# Mutating a minibinder against an Rce1 family endopeptidase

The target was a type II CAAX prenyl endopeptidase of the Rce1 family, from Paracoccaceae. Its binding site was a largely helical surface of aliphatic and aromatic side chains, with several charged residues and contributions from loops.

Target sequence: MGWYLARGLGTVLLVPLVEELFFRDYLEGKLRLGQGRAWAVAAALVSASAFAALHDRWAEALVAGLVFSWVCRRRGRIGDAVLAHAVANAVVYGVAVTTGNLQII

The starting binder had 66 residues and met this surface with two helices.

Starting sequence: MQEEELKKKQQKQQMILLFQFLIYYGDFVKDIDDGDDLSDDEIGYRAITTGIMLFAYLWEVIVAAL

Folding the sequences together gives this model.
Amino acid sequence: MGWYLARGLGTVLLVPLVEELFFRDYLEGKLRLGQGRAWAVAAALVSASAFAALHDRWAEALVAGLVFSWVCRRRGRIGDAVLAHAVANAVVYGVAVTTGNLQII
Amino acid sequence: MQEEELKKKQQKQQMILLFQFLIYYGDFVKDIDDGDDLSDDEIGYRAITTGIMLFAYLWEVIVAAL
Repeated sequence: MGWYLARGLGTVLLVPLVEELFFRDYLEGKLRLGQGRAWAVAAALVSASAFAALHDRWAEALVAGLVFSWVCRRRGRIGDAVLAHAVANAVVYGVAVTTGNLQII
Repeated sequence: MQEEELKKKQQKQQMILLFQFLIYYGDFVKDIDDGDDLSDDEIGYRAITTGIMLFAYLWEVIVAAL
């Protein structure tokens, strides 16, 4: 019981928090070389591509990264992106645990 | 068995978290050393974020060891 809870906290909370802080807050900020929507979109595309490159399911990760970036930039709140990511991971983790298919996490 | 595959995924996650921490912390130290005009709030935010990344890495390492 405790191991699954500790693993779940890492996958559902800590990893999404770090990934959004790194990709949306840090990396997109560094990539935004100018002001305006075009620079914001370019930064989001490069950041989401880097995020996707780290995943075996790169196409799903790319779409998710773009969604998380849009969620973050819509209100300028990193917490929105963290929540969306955490919910997505919670669904995947719950499906993996209940079905026994751990490859999807 | 699936145990080996899971362990490989955990190791990959640990490496990714470590690199994210090292990149972020290294850039933070560099900005300080370059004499950038960072407000106290920005320094606090960067320090807290660095701590979160380090904690996440250590958490994943410890959980994998159990």

Every complex described here was modelled, and every binding outcome was predicted from those models rather than measured. Each step mutated the incumbent, the best design up to that point. Mutations always refer to the binder, and target residues are identified as such.

## Step 1: Glu60Met, Val63Ala and Leu66Asn

Glu60Met, Val63Ala and Leu66Asn were together predicted to enhance affinity greatly over the starting design. On helix 2, Met60 settled against target Gly10, which glutamate had only grazed. Ala63 retained contact with target Ala6 and Arg7 and added a backbone hydrogen bond to the latter, while Asn66 and the unchanged Ile62 engaged target Trp3. Removing a charge and trimming a side chain may have allowed a closer fit. All three mutations were carried forward.

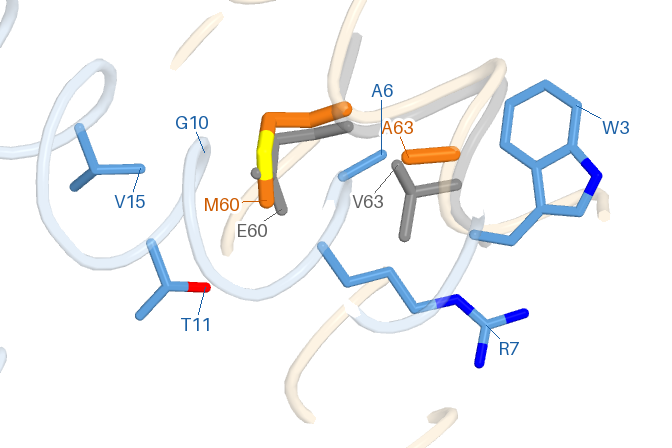
Val63Ala and Glu60Met near target Ala6, Arg7 and Gly10, with old side chains gray, new ones orange and target residues blue. Each close-up shows one of several predicted models, with close polar atoms joined by dashes; the text goes by what most predictions agree on, which may be fewer bonds.

## Step 2: Asp27Pro and Ala56Lys

With Asp27Pro and Ala56Lys in place, the binder was expected to bind far worse, and the incumbent stood. The variant could not be placed reliably on the target. Proline would forfeit the bonds from Asp27 to target Tyr26 and Lys30 and might distort helix 1, while lysine would bring a charge beside target Leu14 and Val18.

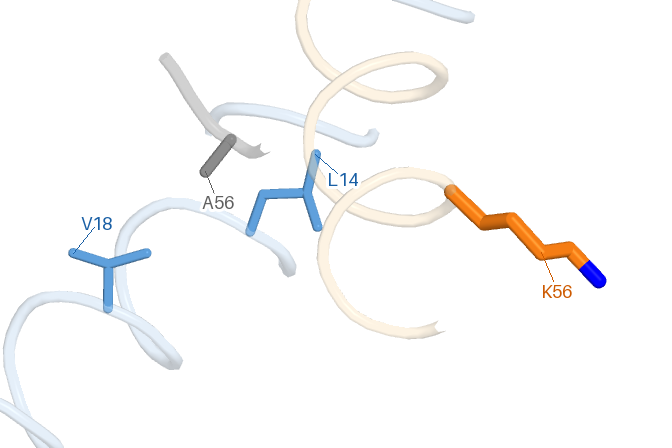
Ala56Lys superimposed on the earlier design's pose, beside target Leu14 and Val18.

## Step 3: Gln2Ala, Asp27Glu and Ala64Val

Bearing Gln2Ala, Asp27Glu and Ala64Val, the binder bound less strongly in the model and was set aside. Glu27 reproduced aspartate's bonds to target Tyr26 and Lys30, and position 64 remained marginal. Ala2 largely lost contact with target Leu102, a possible but unproven cause.

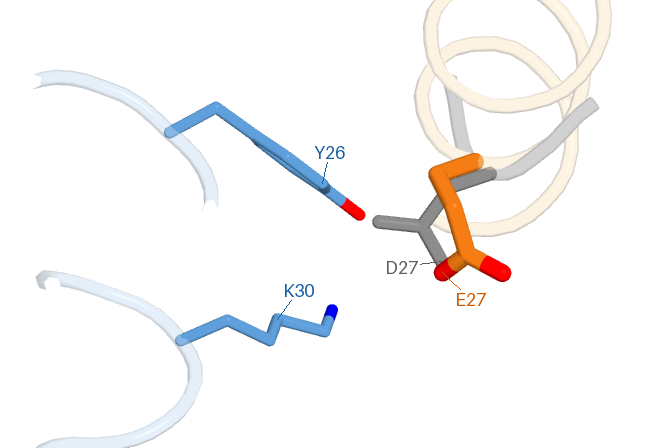
Asp27Glu beside target Tyr26 and Lys30.

## Step 4: Lys12Asn and Asn66Val

Lys12Asn and Asn66Val were predicted to reduce affinity sharply and were dropped. Lys12 had formed a salt bridge with target Asp56 and a hydrogen bond to the backbone of target Leu54; the shorter, neutral asparagine made neither. Val66 still lay against target Trp3, but binder Ile62 no longer did.

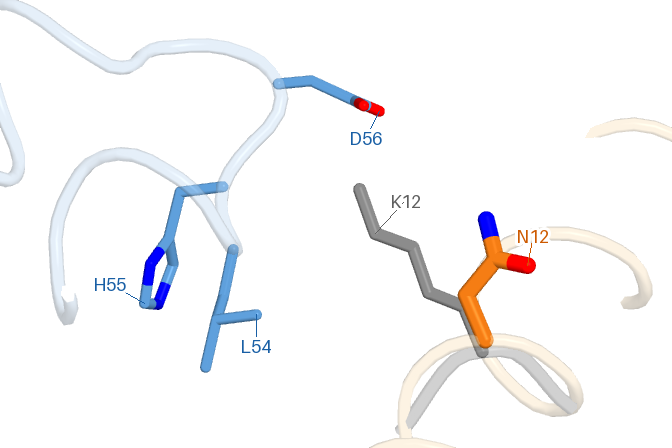
Lys12Asn near target Leu54, His55 and Asp56.

## Step 5: Gln10Glu and Ile16Gln

With Gln10Glu and Ile16Gln, the binder was expected to bind better, and it became the incumbent. Glu10 turned a glancing contact with target Arg7 into a salt bridge. Gln16 preserved isoleucine's packing against target Leu54 and also hydrogen-bonded to its backbone. Either new polar pairing could have contributed.

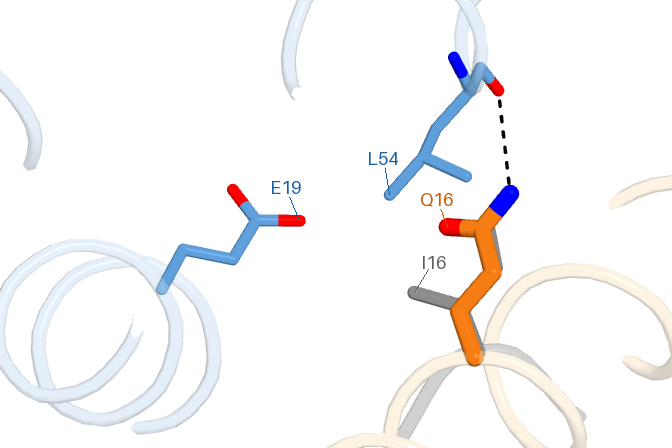
Ile16Gln near target Glu19 and Leu54.

## Step 6: Glu10Asp and Ile62Val

Carrying Glu10Asp and Ile62Val, the binder was computed to bind much less strongly and was discarded. Both shortened side chains kept their partners, target Arg7 and Trp3 respectively, but the backbone hydrogen bonds from binder Ala63 and Ala64 to that arginine disappeared. A shorter reach may have disturbed an arrangement in which one arginine served both helices.

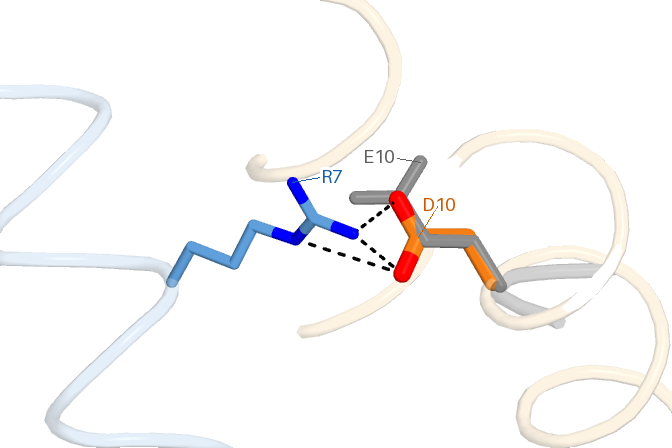
Glu10Asp beside target Arg7.

## Step 7: Lys9Ser and Asp27Tyr

Lys9Ser and Asp27Tyr were predicted to lower affinity greatly relative to the incumbent, which was retained. Serine lost the salt bridge to target Asp56. Tyrosine lost another, to target Lys30, along with the hydrogen bond to target Tyr26. New contacts elsewhere apparently could not replace these charge pairs.

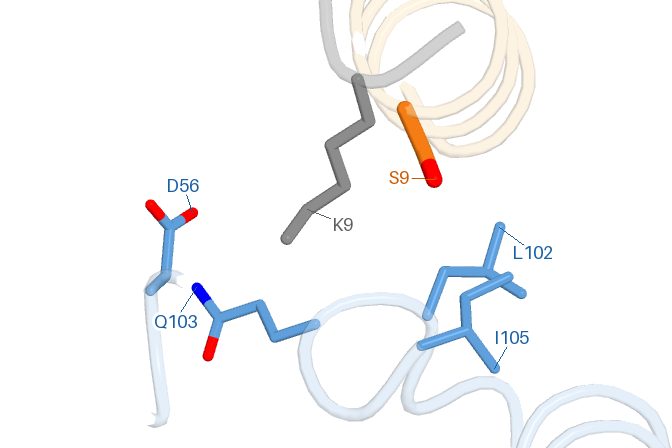
Lys9Ser near target Asp56, Gln103 and Ile105.

## Step 8: Gln20Met and Ala63Met

With Gln20Met and Ala63Met in place, modelled binding was far worse, and neither was kept. Met20 extended its packing from target Phe22 to target Val18, Glu19 and Phe23. Met63, however, lost both packing and hydrogen bonding with target Arg7. Excess bulk at position 63 may have masked any benefit at position 20.

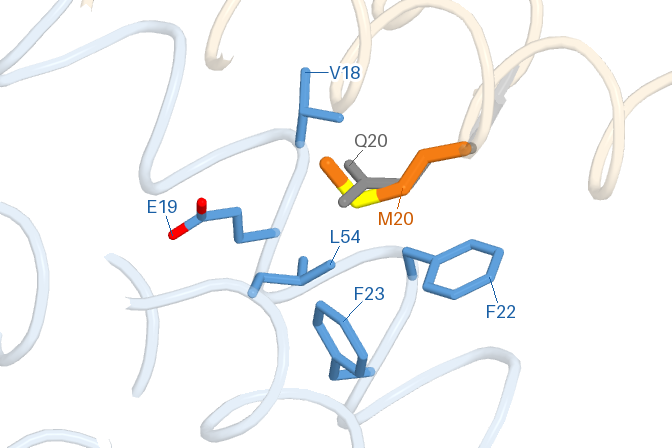
Gln20Met among target Val18, Glu19, Phe22 and Phe23.

## Step 9: Tyr24Leu and Tyr45Arg

Bearing Tyr24Leu and Tyr45Arg, the binder had roughly unchanged predicted affinity, so the incumbent remained. Leu24 reached target Phe22 as well as Tyr26, and Arg45 replaced a hydrogen bond to target Asp25 with a salt bridge. Binder Ile52 and Met53 lost some packing, perhaps offsetting these gains.

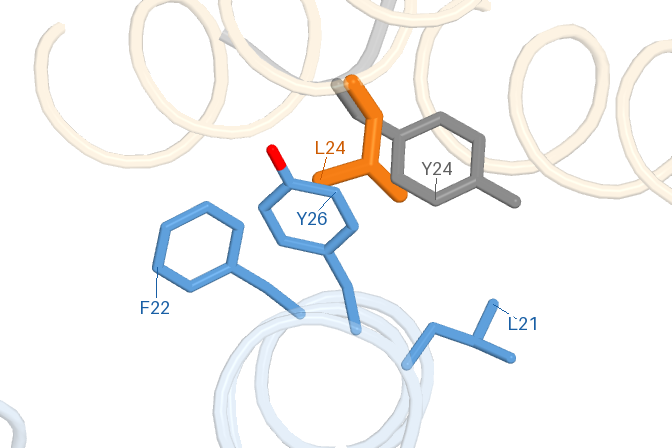
Tyr24Leu near target Leu21, Phe22 and Tyr26.

## Step 10: Met1Pro and Lys12Arg

Met1Pro and Lys12Arg were predicted to enhance affinity, and both entered the incumbent. Position 1 made no lasting contact before or after. Arg12 kept the salt bridge to target Asp56 but gave up the hydrogen bond to target Leu54, while binder Lys9 gained one to the backbone of target Gln103. This exchange did not clearly explain the improvement.

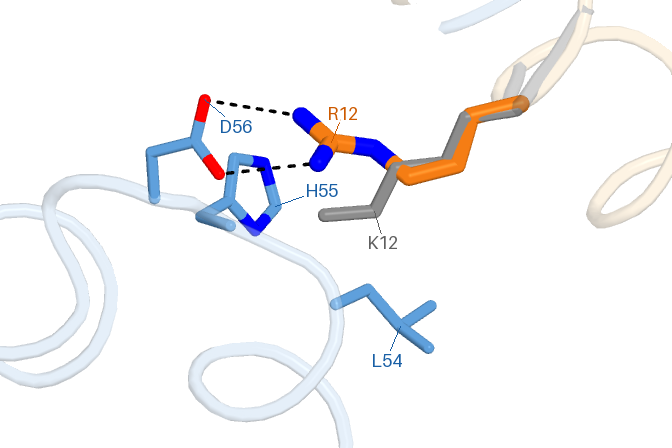
Lys12Arg near target Leu54, His55 and Asp56.

## Step 11: Gln20Pro and Met60Glu

With Gln20Pro and Met60Glu, the binder was expected to bind far worse and was rejected. The two positions still met target Phe22 and Gly10 respectively. Proline probably strained helix 1, and glutamate may have paid for shedding water beside a glycine that offered no countercharge.

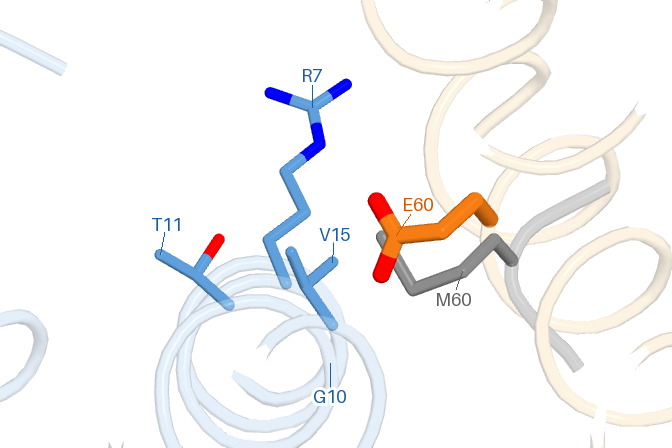
Met60Glu near target Arg7, Gly10 and Thr11.

## Step 12: Leu6Val, Leu17Met and Ala64Gly

Carrying Leu6Val, Leu17Met and Ala64Gly, the binder bound about as strongly in the model and did not displace the incumbent. Val6 still met target Leu102, and Gly64 kept the backbone hydrogen bond to target Arg7. Met17 reached target Val15 in addition to Val18, while packing elsewhere was both gained and lost.

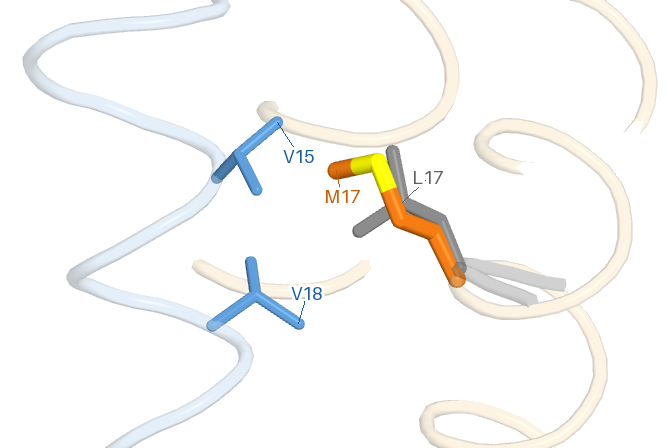
Leu17Met beside target Val15 and Val18.

## Step 13: Ala63Tyr and Ala64Pro

Ala63Tyr and Ala64Pro were predicted to reduce affinity greatly and were not adopted. Both backbone hydrogen bonds to target Arg7 vanished, and binder Ile62 and Asn66 ceased to rest on target Trp3. A bulky ring followed by proline probably deformed the end of helix 2.

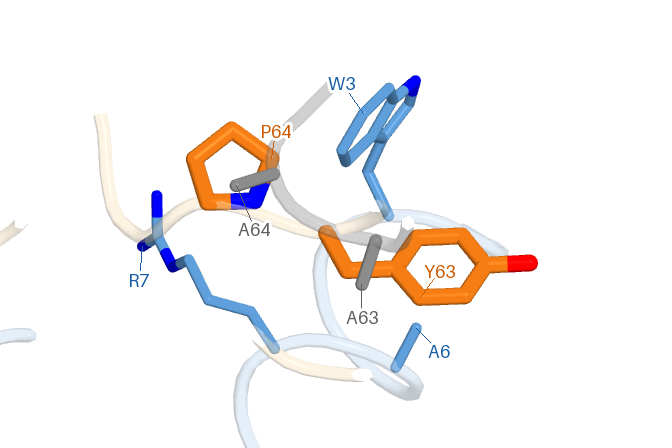
Ala63Tyr and Ala64Pro near target Trp3, Ala6 and Arg7.

## Step 14: Ile52Leu and Asn66Leu

With Ile52Leu and Asn66Leu in place, computed binding was far worse, and the incumbent stood. Leu52 held target Leu17 but traded target Leu21 for Val18. Leu66 only brushed target Trp3, which also lost its contact with binder Ile62. Shape seemed to matter more than hydrophobicity alone.

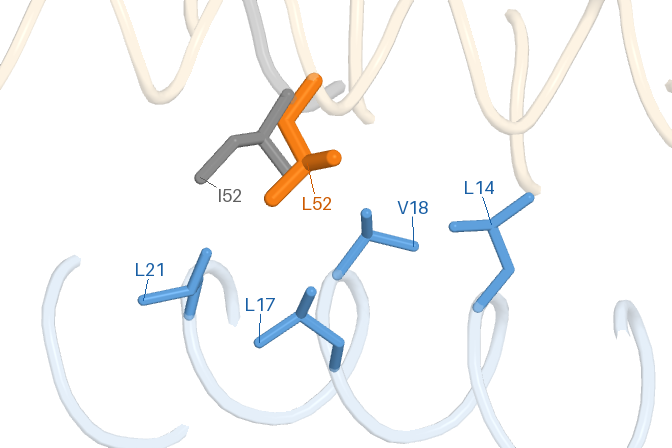
Ile52Leu among target Leu14, Leu17, Val18 and Leu21.

## Step 15: Gln2His and Lys9Leu

Bearing Gln2His and Lys9Leu, the binder was predicted to bind less strongly and was set aside. His2 touched target Gly100 as well as Leu102. Leu9 exchanged the hydrogen bond to target Gln103 for packing against target Ile105. Target Arg7 paired with binder Glu3 and lost its bonds to the helix 2 backbone, a possibly costly rearrangement.

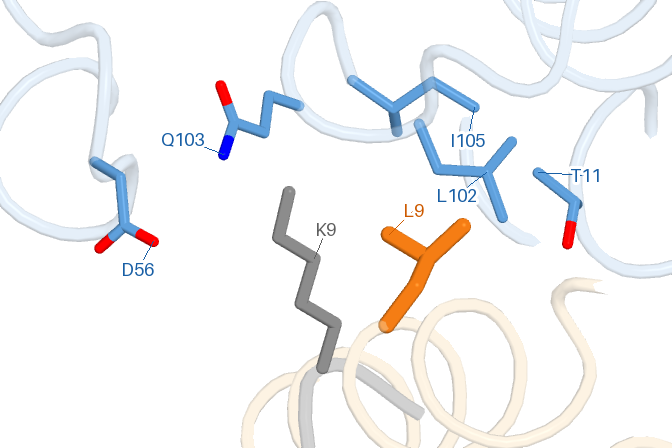
Lys9Leu near target Asp56, Gln103 and Ile105.

## Step 16: Tyr45Gln and Ala64Lys

Tyr45Gln and Ala64Lys were predicted to weaken affinity sharply and were dropped. Gln45 failed to maintain tyrosine's hydrogen bond and packing with target Asp25, perhaps for lack of reach. Lys64 lost the backbone hydrogen bond to target Arg7 and placed a like charge near it.

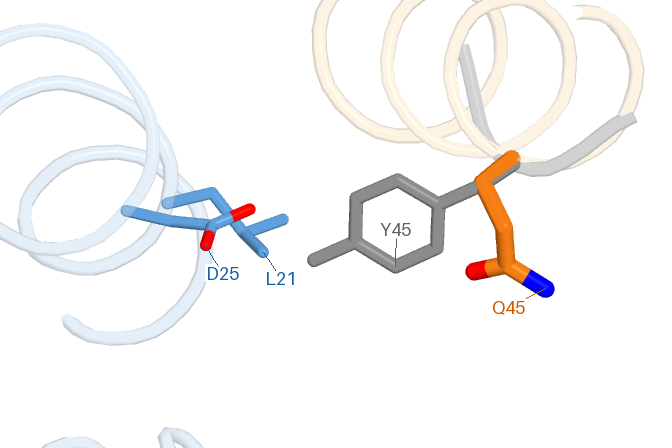
Tyr45Gln near target Leu21 and Asp25.

## Step 17: Leu17Tyr, Ile62Tyr and Asn66Lys

With Leu17Tyr, Ile62Tyr and Asn66Lys, the binder was expected to bind far worse and was discarded. Tyr17 gained contact with target Val15 and a hydrogen bond to target Glu19. Yet neither Tyr62 nor Lys66 stayed seated on target Trp3, and binder Gln16 lost its hydrogen bond to target Leu54. The losses presumably dominated.

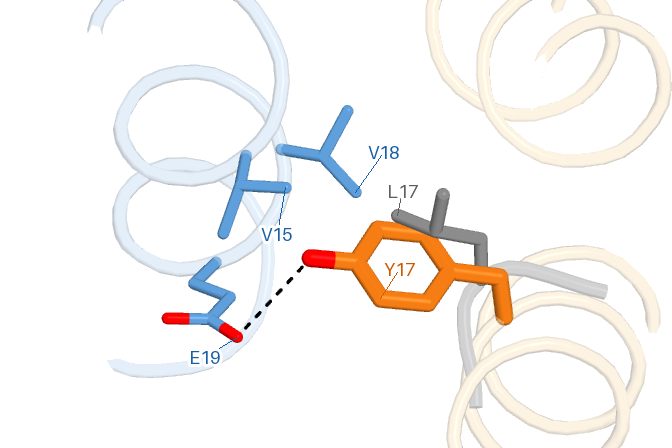
Leu17Tyr beside target Val15, Val18 and Glu19.

## Step 18: Leu6Gln and Ala56Asn

Carrying Leu6Gln and Ala56Asn, the binder bound much less strongly in the model, leaving the incumbent in place. Gln6 lost the contact with target Leu102. Asn56 pressed against target Leu14 and Val18 and hydrogen-bonded to the former's backbone, but one bond may not have repaid the burial of an amide among nonpolar side chains.

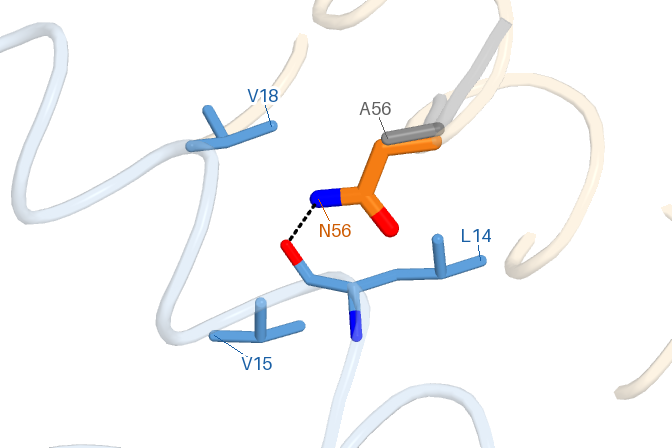
Ala56Asn beside target Leu14, Val15 and Val18.

## Step 19: Lys9Leu and Asn66Glu

Lys9Leu and Asn66Glu were predicted to reduce affinity greatly and were rejected. As in step 15, Leu9 traded target Gln103 for Ile105, and the backbone bonds to target Arg7 were lost. Glu66 also loosened the contact with target Trp3. The larger penalty suggested a cost from Glu66, although His2 might instead have softened the earlier loss.

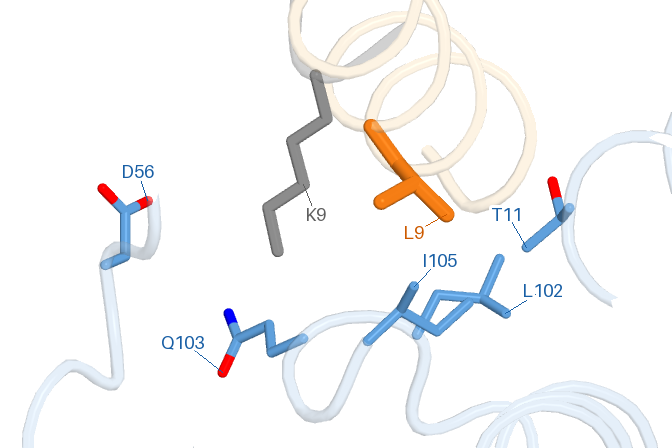
Lys9Leu near target Leu102, Gln103 and Ile105.

## The final design

The best design overall was the incumbent from step 10, predicted to bind far better than the starting binder. It carried Met1Pro, Gln10Glu, Lys12Arg, Ile16Gln, Glu60Met, Val63Ala and Leu66Asn.

Final sequence: PQEEELKKKEQRQQMQLLFQFLIYYGDFVKDIDDGDDLSDDEIGYRAITTGIMLFAYLWMVIAAAN

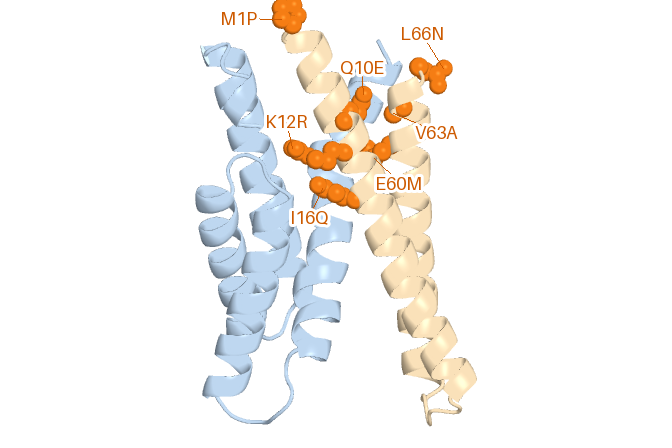
The final complex, with the target pale blue, the binder pale orange and side chains that differ from the start as orange spheres.

## What the target wanted from a binder

Because mutations always came in groups, preferences at single positions remained inferences. The predictions favored a nonpolar core, with binder Leu17, Ile23, Ile52, Met53, Phe55 and Trp59 covering target Leu14, Leu17, Val18, Leu21 and Phe22.

Around it they favored complementary polar groups: Glu10 for target Arg7, a cation at position 12 for target Asp56, and Asp27 for target Tyr26 and Lys30. Binder Lys9 and Gln16 supplied hydrogen bonds to the target backbone, and position 45 suited a long donor, tyrosine or arginine, for target Asp25.

At the binder's C-terminal end, the preferred arrangement was Met60 against target Gly10, Ile62 and Asn66 against target Trp3, and small residues at 63 and 64 offering their backbone to target Arg7. The predictions disfavored variants with bulk at those two positions, polar side chains at 56, or proline within the helices. Extra contacts gave no predicted gain when they came at the expense of the hold on target Trp3 and Arg7.